# Editing an antibody Fv against a thioredoxin family protein

The target is a thioredoxin family protein. Its binding site combines strand residues, helical surfaces and neighboring loops, with both hydrophobic and charged side chains.

Target sequence: MSNKTQNTEIGVIIISGSCCIPGMAPFDEQAKRVVEQAVSETDVKVQVKVIPASTAYFGAIPKDVMAKIITEFNQSGRMPLPAVLINGKVVSYGVPKVEDVKTALLQTLDTKEIKEDAK

Starting antibody Fv: VH: EVQLVESGAEVKKPGASVKVSCKASGYTFTDEATHWVRQAPGQRLEWMGWIRFDDGDTKYSQKFQDRVTITRDTSASTAYMELSSLRSEDTAIYYCARLHISDEYSSDSDVYTPDLYWGQGTLVTVSS VL: QSALTQPASVSGSPGQSITISCTGTSSNIGGFNFVSWFQQHPGKAPKLMLYDVSRRSSGVSSRFSGSKSGNTASLTISGLQAEDEADYYCSSGTPDNPFVFGGGTKLTVL

The predicted pose of the binder on its target:
Amino acid sequence: MSNKTQNTEIGVIIISGSCCIPGMAPFDEQAKRVVEQAVSETDVKVQVKVIPASTAYFGAIPKDVMAKIITEFNQSGRMPLPAVLINGKVVSYGVPKVEDVKTALLQTLDTKEIKEDAK
Amino acid sequence: EVQLVESGAEVKKPGASVKVSCKASGYTFTDEATHWVRQAPGQRLEWMGWIRFDDGDTKYSQKFQDRVTITRDTSASTAYMELSSLRSEDTAIYYCARLHISDEYSSDSDVYTPDLYWGQGTLVTVSS
Amino acid sequence: QSALTQPASVSGSPGQSITISCTGTSSNIGGFNFVSWFQQHPGKAPKLMLYDVSRRSSGVSSRFSGSKSGNTASLTISGLQAEDEADYYCSSGTPDNPFVFGGGTKLTVL
């Protein structure tokens, strides 16, 4: 029985604070550049999405990430953004280091290959 | 092309419950949330809550939280909204709306855009 | 109770610009930029037009623009066309409630 699912690349989500905090656009761009560099250096195929933090109110953001954003905002008036997620798991709150993104990409790729080979 | 098909119109008596279904057709299940919004005749839209299909997490409007339950069946690509202890003021059209964030990405694009795909609406009439 | 206030109706002629206001409080529109606008033609489901005060949803004409000043958000439609005749709802989000809707504004194109 054939499964007609689309080939899904590793998904990278950058949650942008630009909806909510003045002056955040440069940090979103920096996070995007770091992710692009990590992709280039690992040659891993990814789909990158930059989405507004306000999509949390549309239900697009995992509950643990949403809880972190709310807690930090209530405690300090700051948001821990941009946040970078790879396949739903947080890599960073704030602009990541290239090596952390590379490690996360490679670990996610290894998990996908092990899962496909386990048949 | 995403289509959301809701269950048919219902007539209920005060004190009963109603369960409206919302089936996504033509597409595989995604991680995106499904919202429930109602509209009484000639009245404003009212948000009732949402559910995420991937983990079943829900959020409810403060107004409805004591009477609404939102669930999903991932194998059927279907969300459900159940409203209990019905009153005449619950007479409304009940819409489901699925959050969609574009899966297309251009290198020139700064931010992916949210959108909502809507069901056709389910009329629920509560009368004695 | 903390409902958003919109004018019941507004009208304009083809080619003109019109503005629909949406007034809330400092705890919603004034405090957060989670303002959305919805268009609803008779007998149809609503359509998301704008989110985050001024950002257009997919496929929405640049004739639709949004702004906010204090506790009031505004939807402006320029180059008014017959198909713009519809009901328009604003909504505001807070951390606890993503959509508090206004009462709606009927736009008539004369």

Numbering is sequential along each chain, with no antibody numbering scheme applied. All structures and outcomes here are computed predictions, not measurements. Each trial is compared with the parent sequence, the best design up to that point.

## Trial 1

Heavy-chain W50->M replaces a CDR-H2 tryptophan resting on target G59. The variant ranks lower and is dropped. It has no reliable pose, but a flexible methionine may cover the exposed glycine backbone less well than a flat ring.

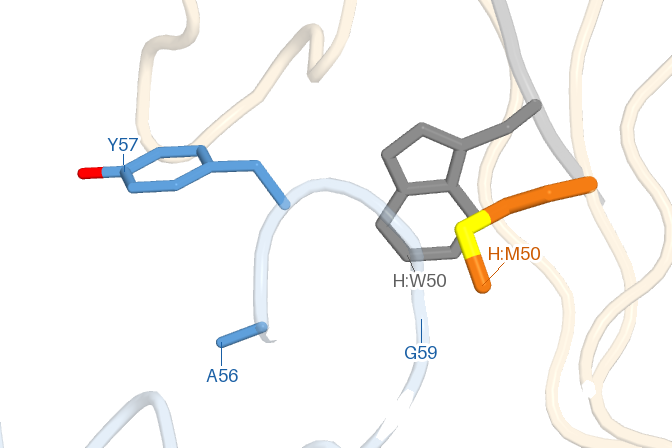
Heavy-chain W50->M near target A56, Y57 and G59, with the old side chain gray, the new one orange and target residues blue. The close-ups each come from a single predicted structure, whose polar contacts are dashed; a bond that most other predictions lack is treated as absent in the text.

## Trial 2

Heavy-chain A33->M enlarges a CDR-H1 residue that also lies against target G59. The edit is predicted to impair binding and is discarded. The complex cannot be modelled confidently; perhaps methionine is too long for this close approach.

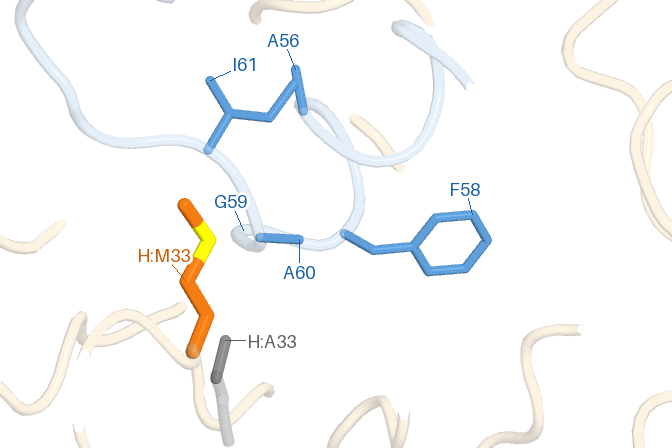
Heavy-chain A33->M, laid onto the parent's pose, near target F58, G59 and A60.

## Trial 3

Heavy-chain I101->P/Y105->D alters CDR-H3, where I101 packs against target I51 and T55 and Y105 has no consistent partner. The pair is inferior by the score, so the parent sequence stays. Docking becomes uncertain. Proline could distort the loop, though the added aspartate may also matter.

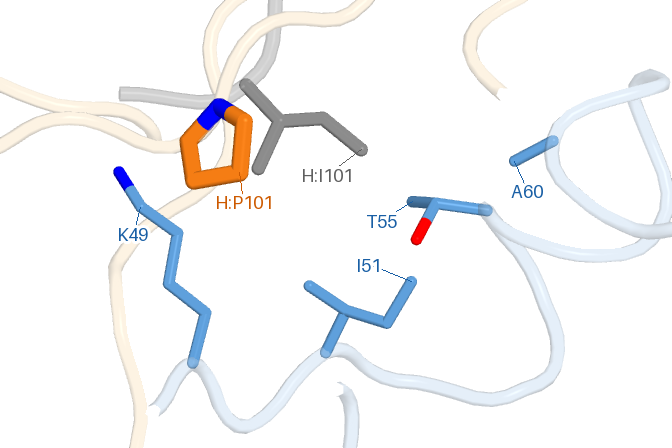
Heavy-chain I101->P near target K49, I51 and T55.

## Trial 4

This trial combines heavy-chain D110->G/light-chain G93->P. The CDR-H3 aspartate sits near the similarly charged target E29, while the CDR-L3 glycine makes no stable contact. The variant ranks higher and becomes the parent sequence.

The pose shifts: heavy-chain G110 grazes target V50, light-chain P93 packs against target Y57, and heavy-chain D103 gains a salt bridge to target K49. Relieved repulsion and new packing are both plausible causes.

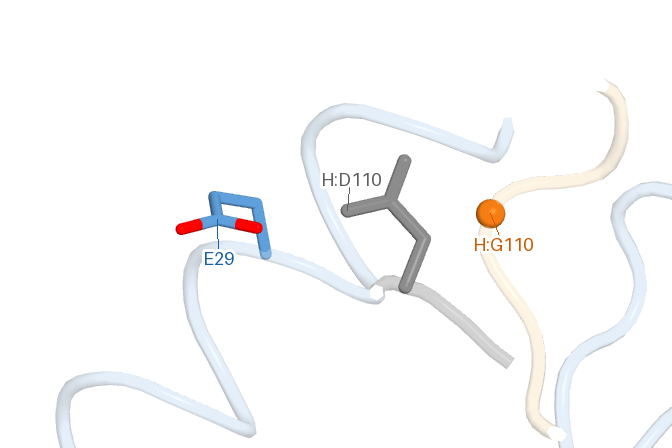
Heavy-chain D110->G beside target E29.

## Trial 5

In heavy-chain R52->K/D103->S, the CDR-H2 arginine contacts target I61 and P62, hydrogen-bonding to the former's backbone, and the aspartate pairs with target K49. The combination is predicted to be severely damaging and is rejected. No dependable pose emerges. Serine cannot keep the salt bridge, which may contribute, but neither edit is isolated.

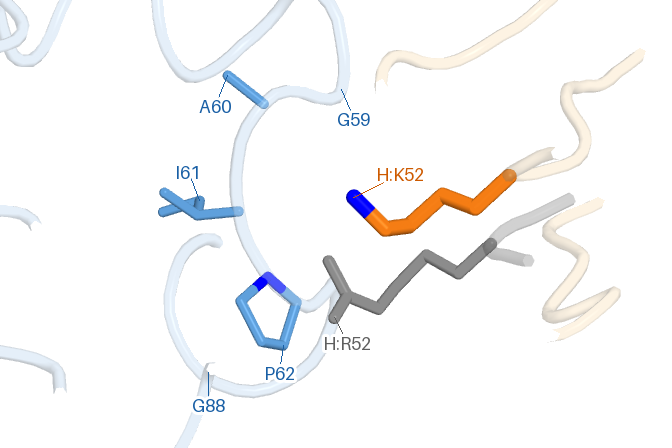
Heavy-chain R52->K near target G59, A60, I61 and P62.

## Trial 6

Heavy-chain E32->T/light-chain Y51->F changes a CDR-H1 glutamate without a steady partner and a framework tyrosine lying against target P52. The design ranks lower and is set aside. Its placement is uncertain, and the old contacts do not explain the decline.

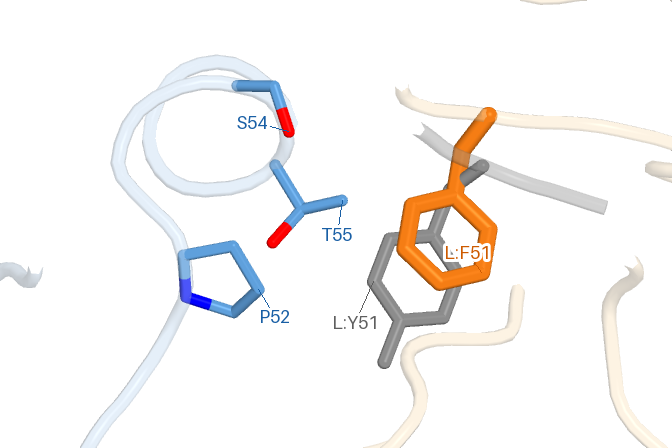
Light-chain Y51->F near target P52, S54 and T55.

## Trial 7

Next comes heavy-chain R52->F/heavy-chain G110->M/light-chain D52->Y. The arginine contacts target I61 and P62, and the glycine brushes target V50. The CDR-L2 aspartate touches target C19 and hydrogen-bonds to target S54.

The variant is far inferior by the score and is dropped. The prediction settles on no clear arrangement. Added bulk or lost polar contacts could be responsible at any of these positions.

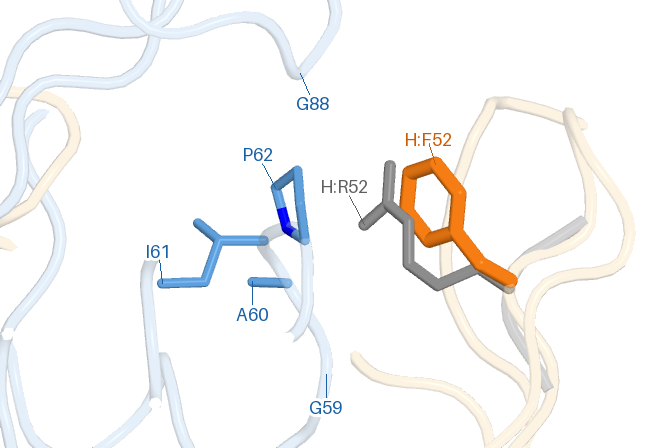
Heavy-chain R52->F, laid onto the parent's pose, near target G59, I61 and P62.

## Trial 8

Heavy-chain W50->L/light-chain D52->W replaces the tryptophan, now against target K63, and the aspartate beside target C19 and S54. Predicted binding is greatly impaired, so the parent sequence stands. Without a trustworthy pose, the cause is open: losing the heavy-chain ring and crowding target S54 are both possible.

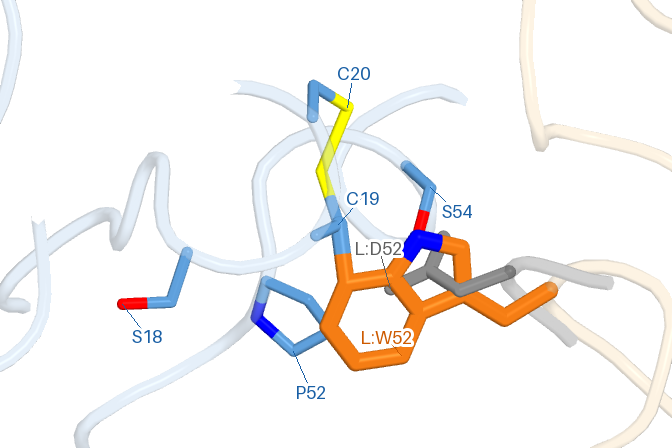
Light-chain D52->W near target S18, C19 and S54.

## Trial 9

Light-chain F32->L changes a CDR-L1 ring that packs against target F73. The edit is predicted to be advantageous and is carried forward. Leucine keeps that contact and adds target C20 and M79, while light-chain R55 gains a hydrogen bond to target S18. A branched aliphatic side chain probably fits this hydrophobic patch better than a rigid ring.

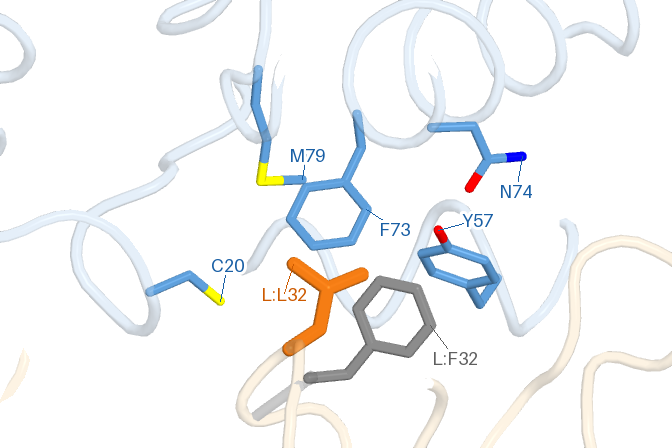
Light-chain F32->L near target C20, F73 and M79.

## Trial 10

Heavy-chain Y112->N replaces a CDR-H3 tyrosine that packs against target K49 and V50 and bonds backbone to backbone with the latter. The variant ranks far higher and becomes the parent sequence.

Asparagine preserves that backbone pairing and the target K49 contact, and adds a side-chain hydrogen bond to the target V50 backbone. Its short amide appears well suited to the exposed polar groups of a strand edge.

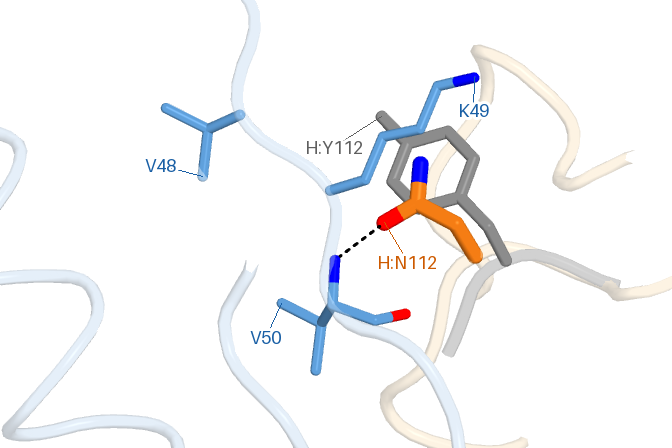
Heavy-chain Y112->N beside target V48, K49 and V50.

## Trial 11

Heavy-chain A33->N revisits the alanine against target G59. The edit is predicted to be tolerated, with no clear gain, and is not kept. Asparagine retains the packing and hydrogen-bonds to that glycine's backbone. It seems to fit where the longer methionine did not, though burying an amide may offset the new bond.

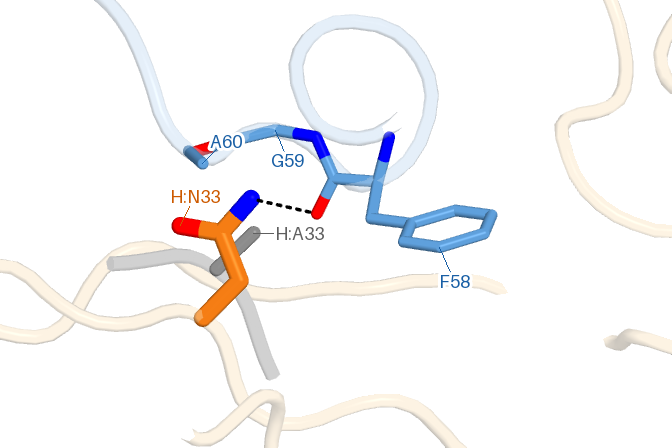
Heavy-chain A33->N near target F58, G59 and A60.

## Trial 12

Heavy-chain R52->S shortens the arginine, which now hydrogen-bonds to the target G59 backbone and packs against target I61. The rank is essentially unchanged, and arginine stays. Serine makes no lasting contact, so the arginine's interactions appear dispensable in this parent sequence. That cautions against blaming its loss alone for trials 5 and 7.

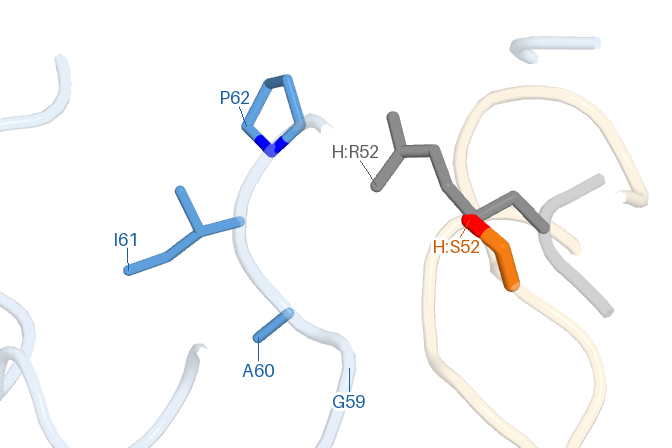
Heavy-chain R52->S near target G59, I61 and P62.

## Trial 13

In heavy-chain D103->E/light-chain Y51->L, the aspartate hydrogen-bonds to target Q47 and pairs with target K49, while the tyrosine rests on target P52. The pair is about level by the score and is not adopted.

Glutamate keeps both polar interactions, suggesting that either acid can reach. Leucine only skims target S54, and light-chain R55 loses target S18 and C19 at little apparent net cost.

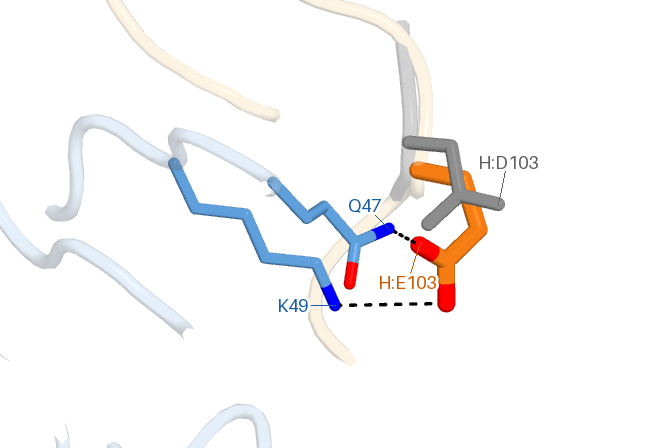
Heavy-chain D103->E beside target Q47 and K49.

## Trial 14

Light-chain L32->V/P98->S trims the leucine on target F73 and M79 and replaces a CDR-L3 proline on target Y57. The variant ranks about the same, leaving the parent sequence in place.

Valine retains only target F73, and serine has no regular partner. New packing by light-chain N97 on target M66 and light-chain F99 on target Y57 may compensate.

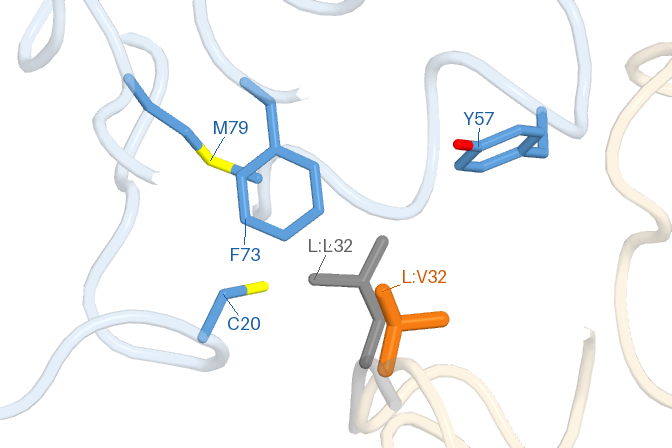
Light-chain L32->V near target C20, F73 and M79.

## Trial 15

Heavy-chain N112->I replaces the asparagine that touches target K49 and hydrogen-bonds to the target V50 backbone. The edit is predicted to be strongly damaging and is discarded.

The pose shifts, and isoleucine merely grazes target V50 and I51. The backbone bonds of heavy-chain positions 112 and 101 to this strand disappear. Isoleucine lacks the amide, and its branching near the backbone may obstruct a pairing that even tyrosine allowed.

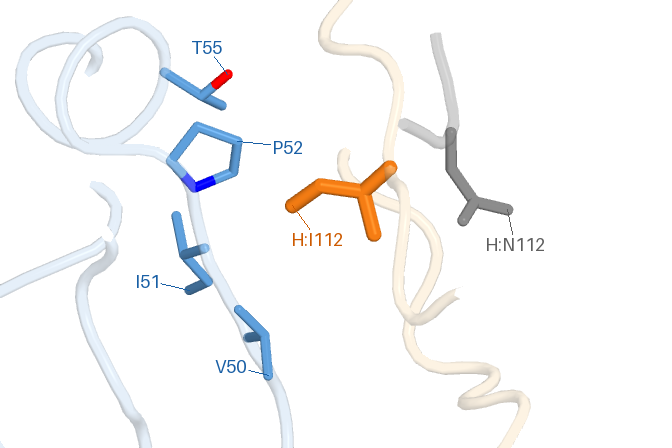
Heavy-chain N112->I near target V50, I51 and P52, with the old binder laid onto the new pose.

## Trial 16

The edits are heavy-chain I101->V/heavy-chain S102->T/light-chain F34->L. The isoleucine contacts target K49 and I51, with a backbone hydrogen bond to the lysine, which the serine brushes. The CDR-L1 phenylalanine covers target C20, A53, S54 and Y57. The combination is superior by the score and is carried forward.

Valine keeps its predecessor's contacts and adds target P52, threonine remains marginal, and leucine retains target S54 and Y57. Heavy-chain A33 gains a backbone bond to target G59. Smaller hydrophobic side chains may permit closer seating, but the credit cannot be divided.

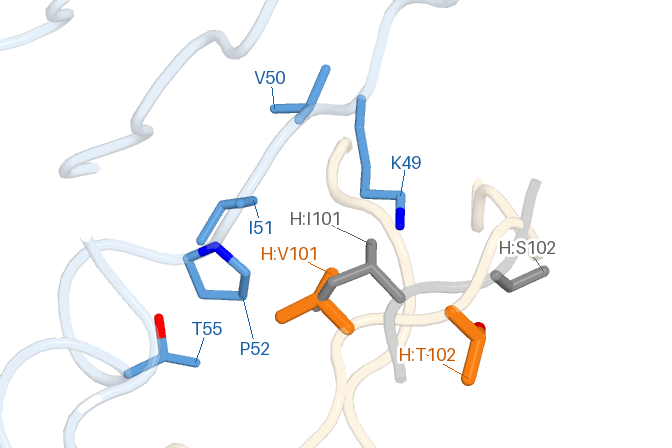
Heavy-chain I101->V/S102->T near target K49, I51 and P52.

## Trial 17

Light-chain D52->Q lengthens and neutralizes the aspartate that touches target C19 and hydrogen-bonds to target S54. The variant ranks lower and is dropped. Glutamine loses the bond and only lightly touches target C19, P52 and S54. A short carboxylate probably suits the serine hydroxyl best, consistent with the earlier declines involving aromatic replacements.

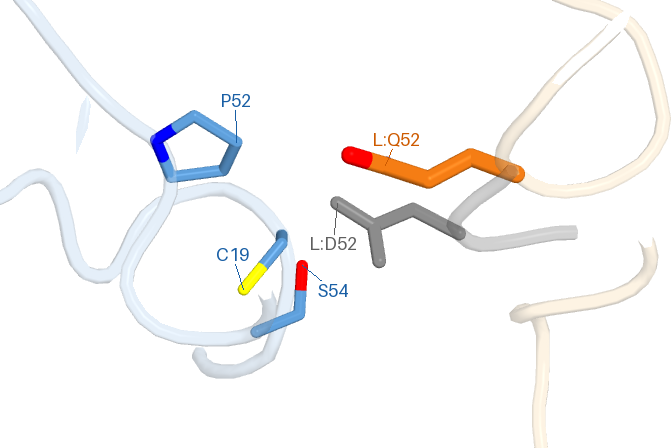
Light-chain D52->Q near target C19, P52 and S54.

## What the predictions favor

The best design comes from trial 16 and ranks far above the start, with a confidently predicted interface. It carries heavy-chain I101->V/S102->T/D110->G/Y112->N and light-chain F32->L/F34->L/G93->P.

Final sequence: VH: EVQLVESGAEVKKPGASVKVSCKASGYTFTDEATHWVRQAPGQRLEWMGWIRFDDGDTKYSQKFQDRVTITRDTSASTAYMELSSLRSEDTAIYYCARLHVTDEYSSDSGVNTPDLYWGQGTLVTVSS VL: QSALTQPASVSGSPGQSITISCTGTSSNIGGLNLVSWFQQHPGKAPKLMLYDVSRRSSGVSSRFSGSKSGNTASLTISGLQAEDEADYYCSSPTPDNPFVFGGGTKLTVL

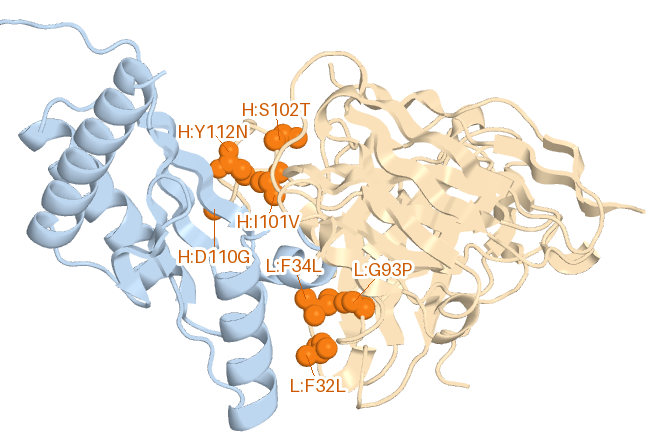
The final complex, with the target pale blue, the binder pale orange and side chains that differ from the start as orange spheres.

Along the target K49–V50 strand, the predictions favor backbone pairing by CDR-H3, with asparagine at heavy-chain 112, a compact hydrophobic residue at 101 and an acid at 103 facing the lysine.

Around target Y57, F58 and G59, the favored design keeps heavy-chain H35 and W50, a short side chain at heavy-chain 33, and hydrophobic packing from light-chain L34, P93 and F99. Target F73 suits an aliphatic residue at light-chain 32, and target S54 suits aspartate at light-chain 52. Heavy-chain R52 appears optional, at least when replaced by serine.

The predictions disfavor isoleucine at heavy-chain 112, methionine at heavy-chain 33 or 50, and longer side chains at light-chain 52. An acid near target E29 also seems best avoided, although its removal is tested only alongside another edit.